Thymidylate kinase minibinder: how each edit changed the interface

Target, a thymidylate kinase from a Calditrichota bacterium: MCSGHWEKGTVMTGKFITFEGIDGSGKSTQVALLKERLDALGRTVAIVREPGGTVLSEQIRGLLLDHHSRNLSKRAEALLFSTARAQLVHEVIIPALERGEIVLCDRYADSTVAYQGYGRELPLNEIITIQEFATNNIQPDIKVLLDLNVDVAATRLLGSYADRMESAGRAFQERIRQGYLKMAQAAPSEWLVVNGDQPAEKIAGEIASHVVKEIIKDS
Starting binder, a 67-residue minibinder: RRPLTPEEKIRLDDLKLIAQQIARAYLDAAERRRRAGDEAAAERIERWAEEEPEQFLRDFEEALRRQ

Here is the predicted structure of the unmutated complex.
């Protein structure tokens, strides 16, 4: 009856948690550390990553990451991410949520708004509308932003290459970071913004405390 | 540093109760892992039970008092 209170209160759907941030911000590490805590608490947890997670979405990932795709337009890039996302939502995310599982998603719709909207400077209203369509309006219960200074993130990815970051590449990454911060400011009740320049276990504790609090409150 | 408003005190008390529930959930999980013979996992979970609810409350109190 009272095994985590989920059976008494779990006529409700699962929980959907997304992780966002620029490359090098530590998203995959934090996804794994949160899964560890939720597993320990007896929760069923599915991790998904984007682009990918279905046969079609992995094929699309190949197109996006292939070195022969250097002629890919900004608009085509955004649509391919959105197509991979639409299939992942339909085939994996919705069914997992209907089973009452916790879904941890490494990047989601906000990544396309941040990277293709703010970063590539595509029209934000159109990008947002495409995401609403592609996701069938499935929204995360919690959006985690790992906020990290662009130079620190570059150092984590490149090591000594941080000193050689071109101003154009830096400007692109800064637009993305500022885009995320603007989204979080516009909807502060939807976002958990965490300082990504801390030891990984301290960040994990902040995220876990917020997530577990929200799960307990819903019971 | 200013005194908390009545509304802030009520919210803090609610969060303390939630923090206790979080700690209890972790301690129950640690006991299950210890009974299963996984002492390392039990110790790791017990550290989460000690540290994470307390840090959560400290962060909340700091945020309130900066206003």
């Amino acid at each position: 009856m009272c095994s985590g209170h989920w059976e008494k209160g779990t006529v409700m759907t699962g929980k959907f948690i997304t992780f966002e941030g620029i490359d090098g911000s530590g998203k995959s590490t934090q996804v794994a550390l949160l899964k560890e805590r939720l597993d320990a608490l007896g929760r069923t947890v599915a991790i998904v990553r984007e682009p990918g997670g279905t046969v079609l979405s992995e094929q699309i990932r190949g197109l996006l990451l292939d070195h022969h795709s250097r002629n890919l337009s900004k608009r085509a890039e955004a649509l391919l991410f959105s197509t991979a996302r639409a299939q992942l939502v339909h085939e994996v995310i919705i069914p997992a949520l209907e089973r009452g599982e916790i879904v941890l998603c490494d990047r989601y719709a906000d990544s396309t708004v941040a990277y293709q909207g703010y970063g590539r400077e595509l029209p934000l209203n159109e990008i947002i509308t495409i995401q609403e369509f592609a996701t069938n309006n499935i929204q995360p219960d919690i959006k985690v932003l790992l906020d990290l200074n662009v130079d620190v993130a570059a150092t984590r990815l490149l090591g000594s290459y941080a000193d050689r970051m071109e101003s154009a590449g830096r400007a692109f990454q800064e637009r993305i970071r500022q885009g995320y911060l603007k989204m979080a400011q516009a909807a502060p009740s939807e976002w958990l913004v965490v300082n990504g320049d801390q030891p990984a276990e301290k960040i994990a504790g902040e995220i876990a405390s917020h997530v577990v609090k929200e799960i307990i409150k819903d019971s | 540093r200013r005194p908390l408003t009545p509304e802030e005190k009520i919210r803090l008390d609610d969060l303390k109760l939630i923090a206790q529930q979080i700690a209890r959930a972790y301690l129950d999980a640690a006991e299950r892992r210890r009974r299963a013979g996984d002492e390392a996992a039990a110790e790791r979970i017990e550290r989460w039970a000690e540290e994470e609810p307390e840090q959560f409350l400290r962060d909340f109190e700091e945020a309130l008092r900066r206003q």

Thymidylate kinase makes dTDP from dTMP. The site is a patch of helix surface on the target, formed by E36, R37, A40 and L41 on one side and by E201, G205, A208, S209, H210, V212, K213 and I216 on the other. The binder covered it with two helices. On its helix 1, I18, Q21 and I22 lay against K213, K217, V212 and I216, while Y26 reached L41. On its helix 2, R44 paired with E36, I45 sat on A40, W48 covered E36 and R37 and hydrogen-bonded to E201, E52 paired with R37, and F56 rested on S209 and K213. Structures and outcomes alike are computed: each binding label comes from scoring the interface of a predicted structure, and nothing was measured. Each mutant below was built on the running best and compared with it.

1. The first mutant combined R1M/I18V. It was a better predicted binder than the start and became the running best. Binder residue 1 sits in a loop and had no steady target contact as either arginine or methionine. On helix 1, I18 had packed on the target's K213 and K217; V18 kept only K213. Elsewhere, the binder's F56 gained H210. Valine is smaller but still greasy, which may be why it kept a foothold on K213. The contacts don't show which edit helped.

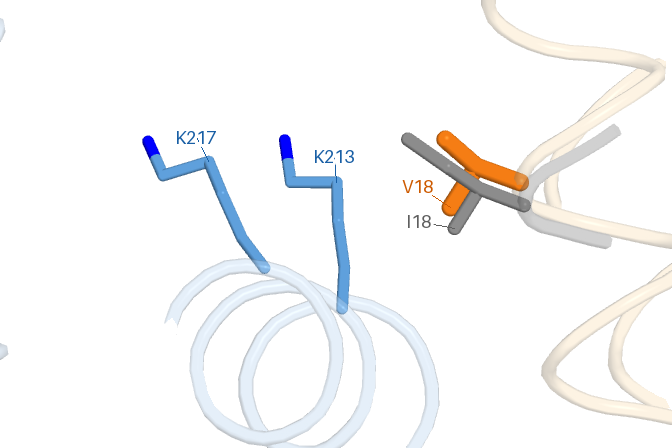
Close-up of I18V with the target's K213 and K217; the old side chain is gray, the new one orange and the target's residues blue. Each close-up shows one of several predicted models, with close polar atoms joined by dashes; only those that persist from model to model count as bonds in the text.

2. The next mutant carried Y26I, on helix 1. The edit was computed to be strongly unfavorable, so the running best stayed. Y26 had packed on the target's R37 and L41. With I26, the model could not settle the binder on the target with any confidence, so there are no new contacts to read. Isoleucine is greasy but has no aromatic ring, and losing that ring is a likely reason.

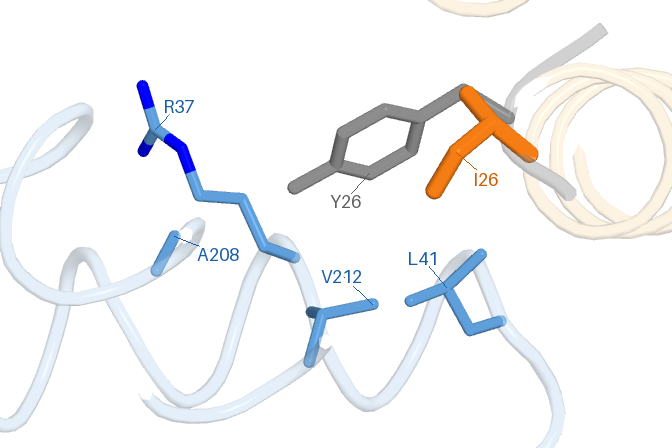
Close-up of Y26I, laid onto the earlier design's pose, with the target's R37, L41, A208 and V212.

3. A29T/F56Y changed one residue on each binder helix. Together they were predicted to impair binding badly, and neither was kept. A29 had only grazed the target's A40 and L41, while F56 had packed on S209, H210 and K213. The model gave no trustworthy placement for T29 or Y56. Both edits add a hydroxyl, and that extra polarity may have suited these spots poorly, but the pair can't be split into separate effects.

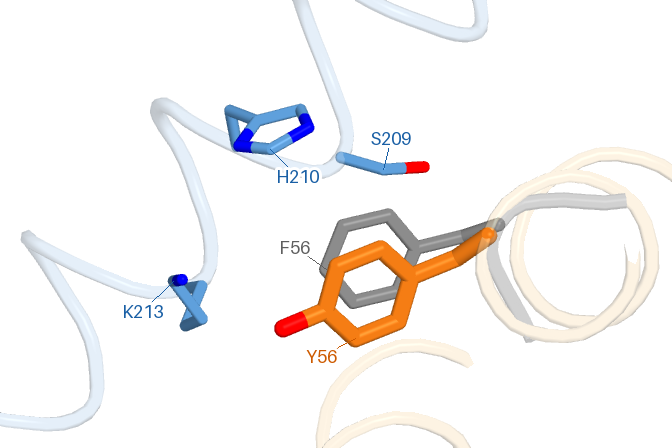
Close-up of F56Y, laid onto the earlier design's pose, with the target's S209, H210 and K213.

4. E52A took the acidic side chain off helix 2. This mutant was a poorer predicted binder, and the running best stood. E52 had formed a salt bridge with the target's R37 and packed on G205, its backbone had hydrogen-bonded to S209, and it also sat near the like-charged E201. A52 held no steady contact. The binder's E51 picked up a salt bridge with R37, W48 gained A40 and Q55 gained E206, but Q21 lost I216, I22 lost K213 and Y26 lost R37. Alanine has no charge to offer R37, which probably cost more than the neighbors recovered.

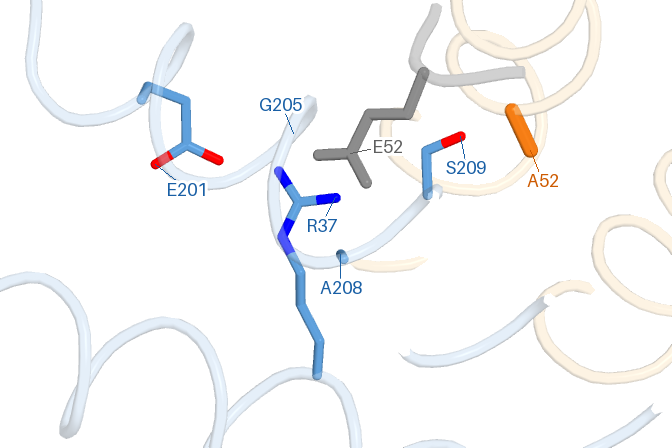
Close-up of E52A with the target's R37, E201, G205, A208 and S209.

5. E52L put a greasy side chain at the same position. It too was predicted to impair binding, and was dropped. L52 made no steady contact, and the whole pose shifted: L15 gained K213, V18 traded K213 for I216, and I22 traded K213 for L41, while Q21 lost I216. Leucine is bulkier than alanine but just as uncharged, so the missing partner for R37 again looks like the likeliest reason.

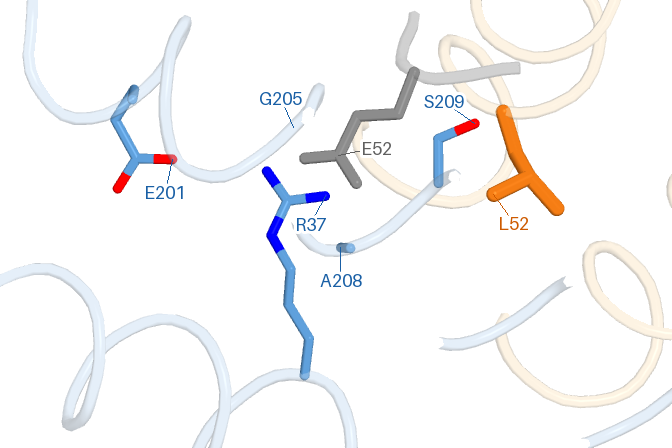
Close-up of E52L with the target's R37, E201, G205, A208 and S209.

6. A29W placed a large aromatic on helix 1. The mutant was computed to be far less favorable than the running best, which was retained. A29 had come only lightly near the target's A40 and L41, and the model found no reliable position for W29. Tryptophan is much larger than alanine, so crowding is a reasonable guess.

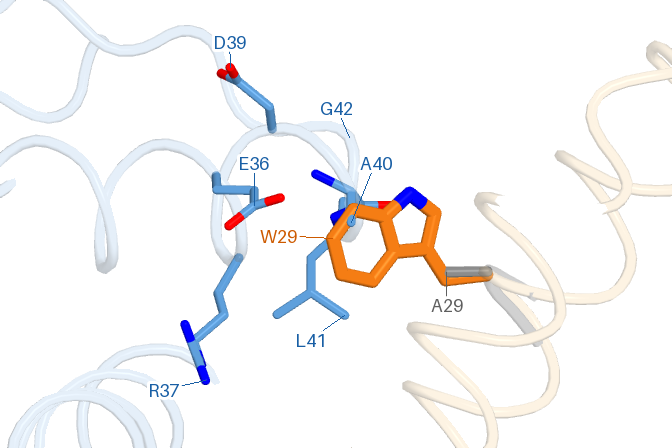
Close-up of A29W, laid onto the earlier design's pose, with the target's E36, R37, D39, A40, L41 and G42.

7. P53A changed a helix 2 residue at the edge of the contact area. Binding was predicted to be much impaired, and the edit was not carried forward. P53 had been only marginally in touch with the target's S209, and A53 had no steady contact. Q55 gained S209, but Y26 lost R37 and E52 lost its packing on G205, along with its closeness to E201. These are modest changes for so large a drop, and the contacts don't fully explain it.

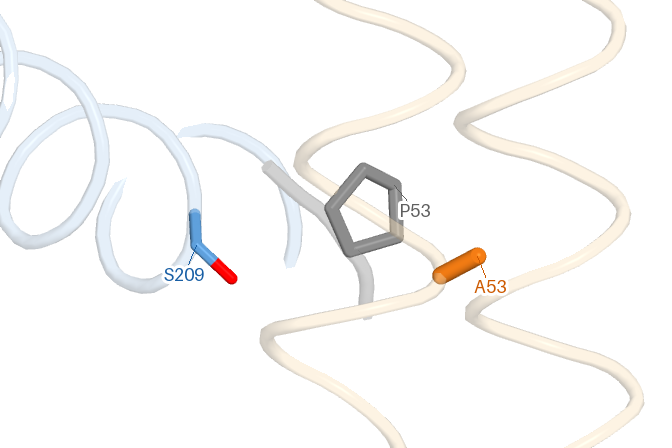
Close-up of P53A with the target's S209.

8. E52Y tested an aromatic at position 52. It was a far poorer predicted binder, leaving the running best in place. The salt bridge with the target's R37 and the other E52 contacts had no readable replacement, because the model could not place Y52 confidently. Tyrosine is larger than glutamate and carries no negative charge; either difference could be to blame.

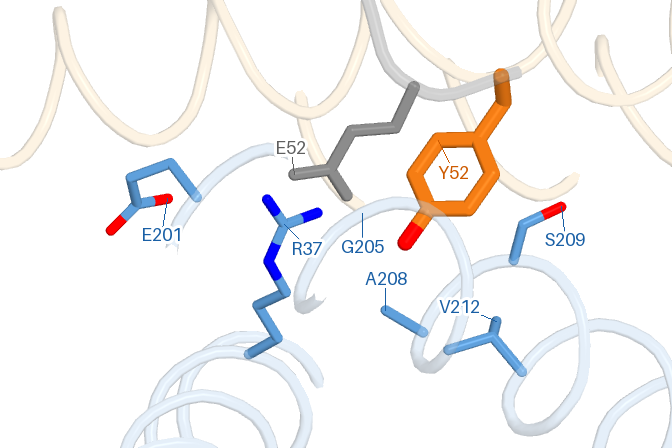
Close-up of E52Y with the target's R37, E201, G205, A208, S209 and V212.

9. L15E swapped a greasy residue on helix 1 for an acidic one. The edit was computed to be favorable, and this mutant became the new running best. L15 had hardly met the target's K213, whereas E15 formed a salt bridge with it. Opposite charges attract, and that is the likely source of the gain.

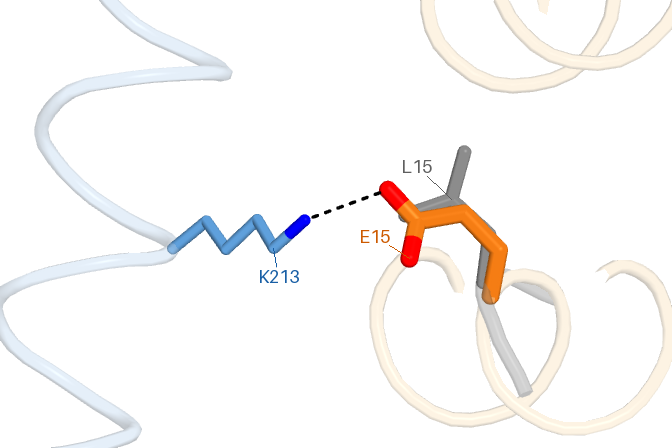
Close-up of L15E with the target's K213.

10. E52Y/F56M returned to helix 2, now with E15 present. The pair was predicted to impair binding severely, and neither edit was kept. This time Y52 was placed: it hydrogen-bonded to the target's R37, packed on R37, G205 and A208, and its backbone hydrogen-bonded to S209. M56 kept S209 but lost H210, and Y26 lost R37. Y52 had more contacts than E52 but no charge to pair with R37, which may matter more. What F56M contributed can't be isolated.

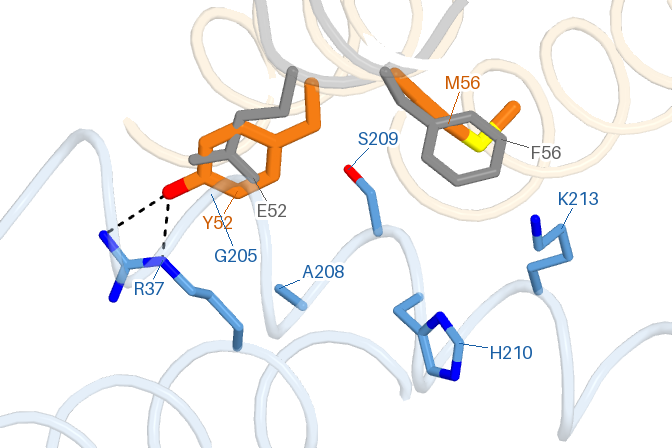
Close-up of E52Y and F56M with the target's R37, G205, A208, S209, H210 and K213.

11. E15M/Y26Q changed two helix 1 residues. Together they made a far poorer predicted binder, and the running best remained. E15 had its salt bridge with the target's K213, and Y26 packed on R37 and L41. In the mutant the binder sat differently, with M15 on L157 and Q26 on E166. Losing both a charge and an aromatic ring may have loosened its hold on the original site, though the two losses can't be weighed separately.

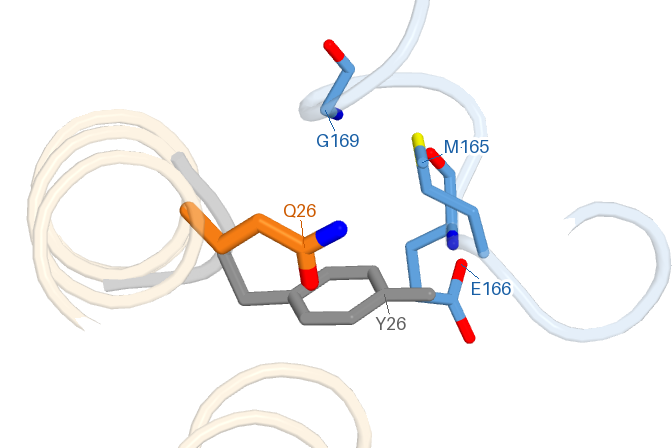
Close-up of Y26Q, with the old binder laid onto the new pose, and the target's M165, E166 and G169.

12. R44K/F56Q edited two helix 2 positions. The mutant was computed to be strongly unfavorable and was set aside. K44 kept the salt bridge with the target's E36. Q56 held S209 and gained K213 but lost H210, while I22 lost S209 and Y26 lost R37. Because the charge pair survived, the polar side chain at 56 is the likelier problem, but this mutant doesn't prove it.

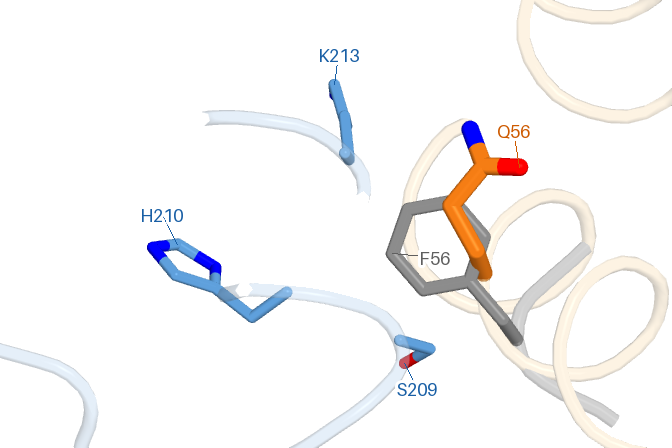
Close-up of F56Q with the target's S209, H210 and K213.

13. E52G removed the side chain at 52 altogether. Predicted binding fell sharply, so E52 stayed. G52 offered only a backbone hydrogen bond to the target's S209; the salt bridge with R37 and the packing on G205 were gone. I22 also lost S209, and Y26 lost R37. As with the other replacements here, the missing negative charge is a plausible reason.

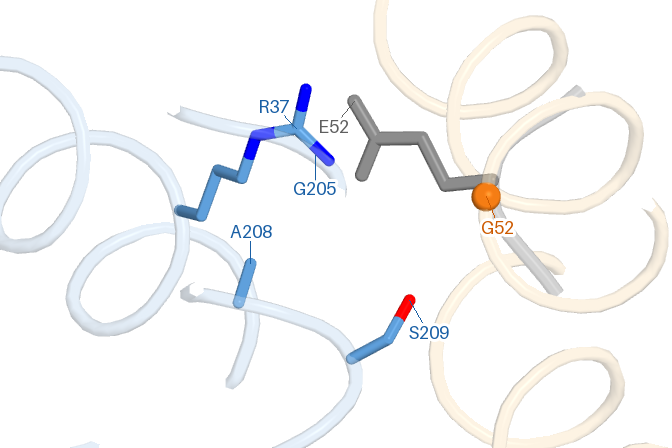
Close-up of E52G with the target's R37, G205, A208 and S209.

14. A25W enlarged a small helix 1 residue. It was predicted to impair binding greatly, and the running best was unchanged. A25 had just brushed the target's L41, whereas W25 packed on L41, V212, I215 and I216, and E15 gained packing on K213. On contacts alone this should have looked like a gain, so they don't explain the result; tryptophan's bulk may have been a poor fit.

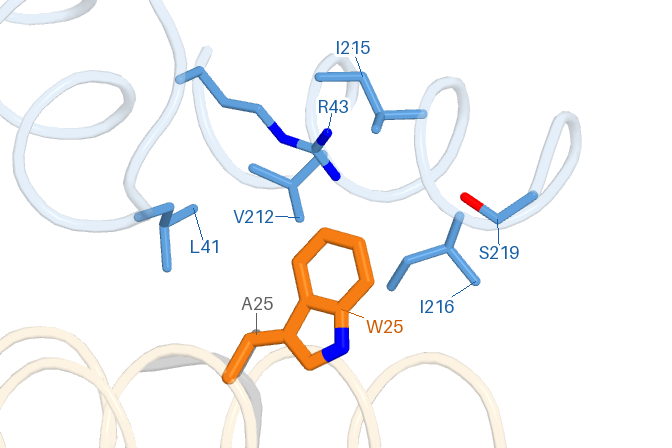
Close-up of A25W with the target's L41, R43, V212, I215, I216 and S219.

15. E15F/A29M put two greasy side chains on helix 1. The combination was a far poorer predicted binder and was not adopted. F15 packed on the target's V212 and I216 in place of the salt bridge with K213, and M29 packed on A40. The pose shifted: V18 swapped K213 for I216, I22 swapped S209 for L41, A25 gained L41 and Q21 lost I216. Phenylalanine can't pair with a lysine's charge, which may be part of the reason, but A29M could share the blame.

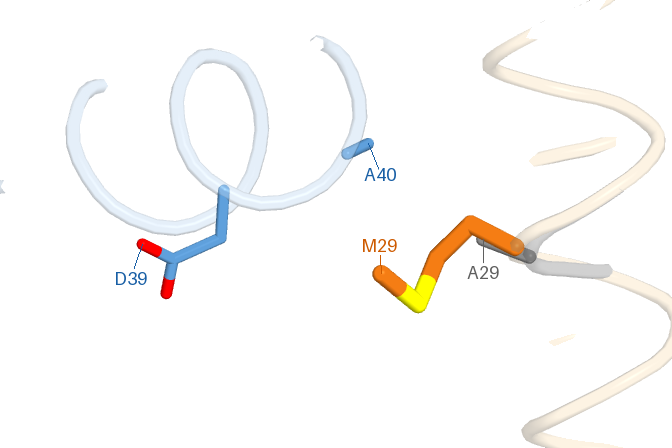
Close-up of A29M, with the old binder laid onto the new pose, and the target's D39 and A40.

The overall best was therefore the L15E mutant, which also carries R1M and I18V. It was predicted to bind far better than the start, with a confidently modelled interface.

Final design: MRPLTPEEKIRLDDEKLVAQQIARAYLDAAERRRRAGDEAAAERIERWAEEEPEQFLRDFEEALRRQ

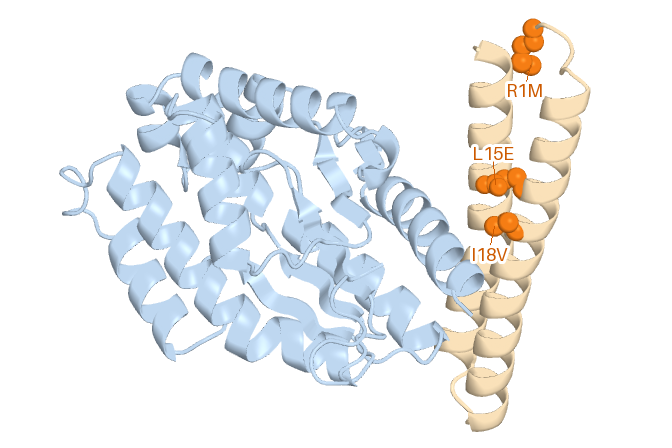
The whole final complex, with the target in pale blue, the binder in pale orange and the side chains that differ from the start as orange spheres.

What does this target want from a binder? The predictions favor acidic side chains opposite its two basic residues. Glutamate at 15 suited K213 better than leucine did, and glutamate at 52, facing R37, beat alanine, leucine, tyrosine and glycine, even with E201 close by. Position 26 favors tyrosine against R37 and L41: isoleucine failed alone, and glutamine failed alongside another edit. Phenylalanine at 56, over S209 and H210, looks worth keeping, but tyrosine, methionine and glutamine were each tried there only in pairs. Valine at 18 is acceptable against K213, though its own benefit was never isolated. Positions 25 and 29 are best left small, since tryptophan was predicted to do badly at both, and P53 is best left alone. R44, I45 and W48 contact E36, A40, R37 and E201 in the final model, but only R44 was tested, and only in a pair. Above all, avoid trading a charge pair for grease, or judging an edit by how many contacts it adds.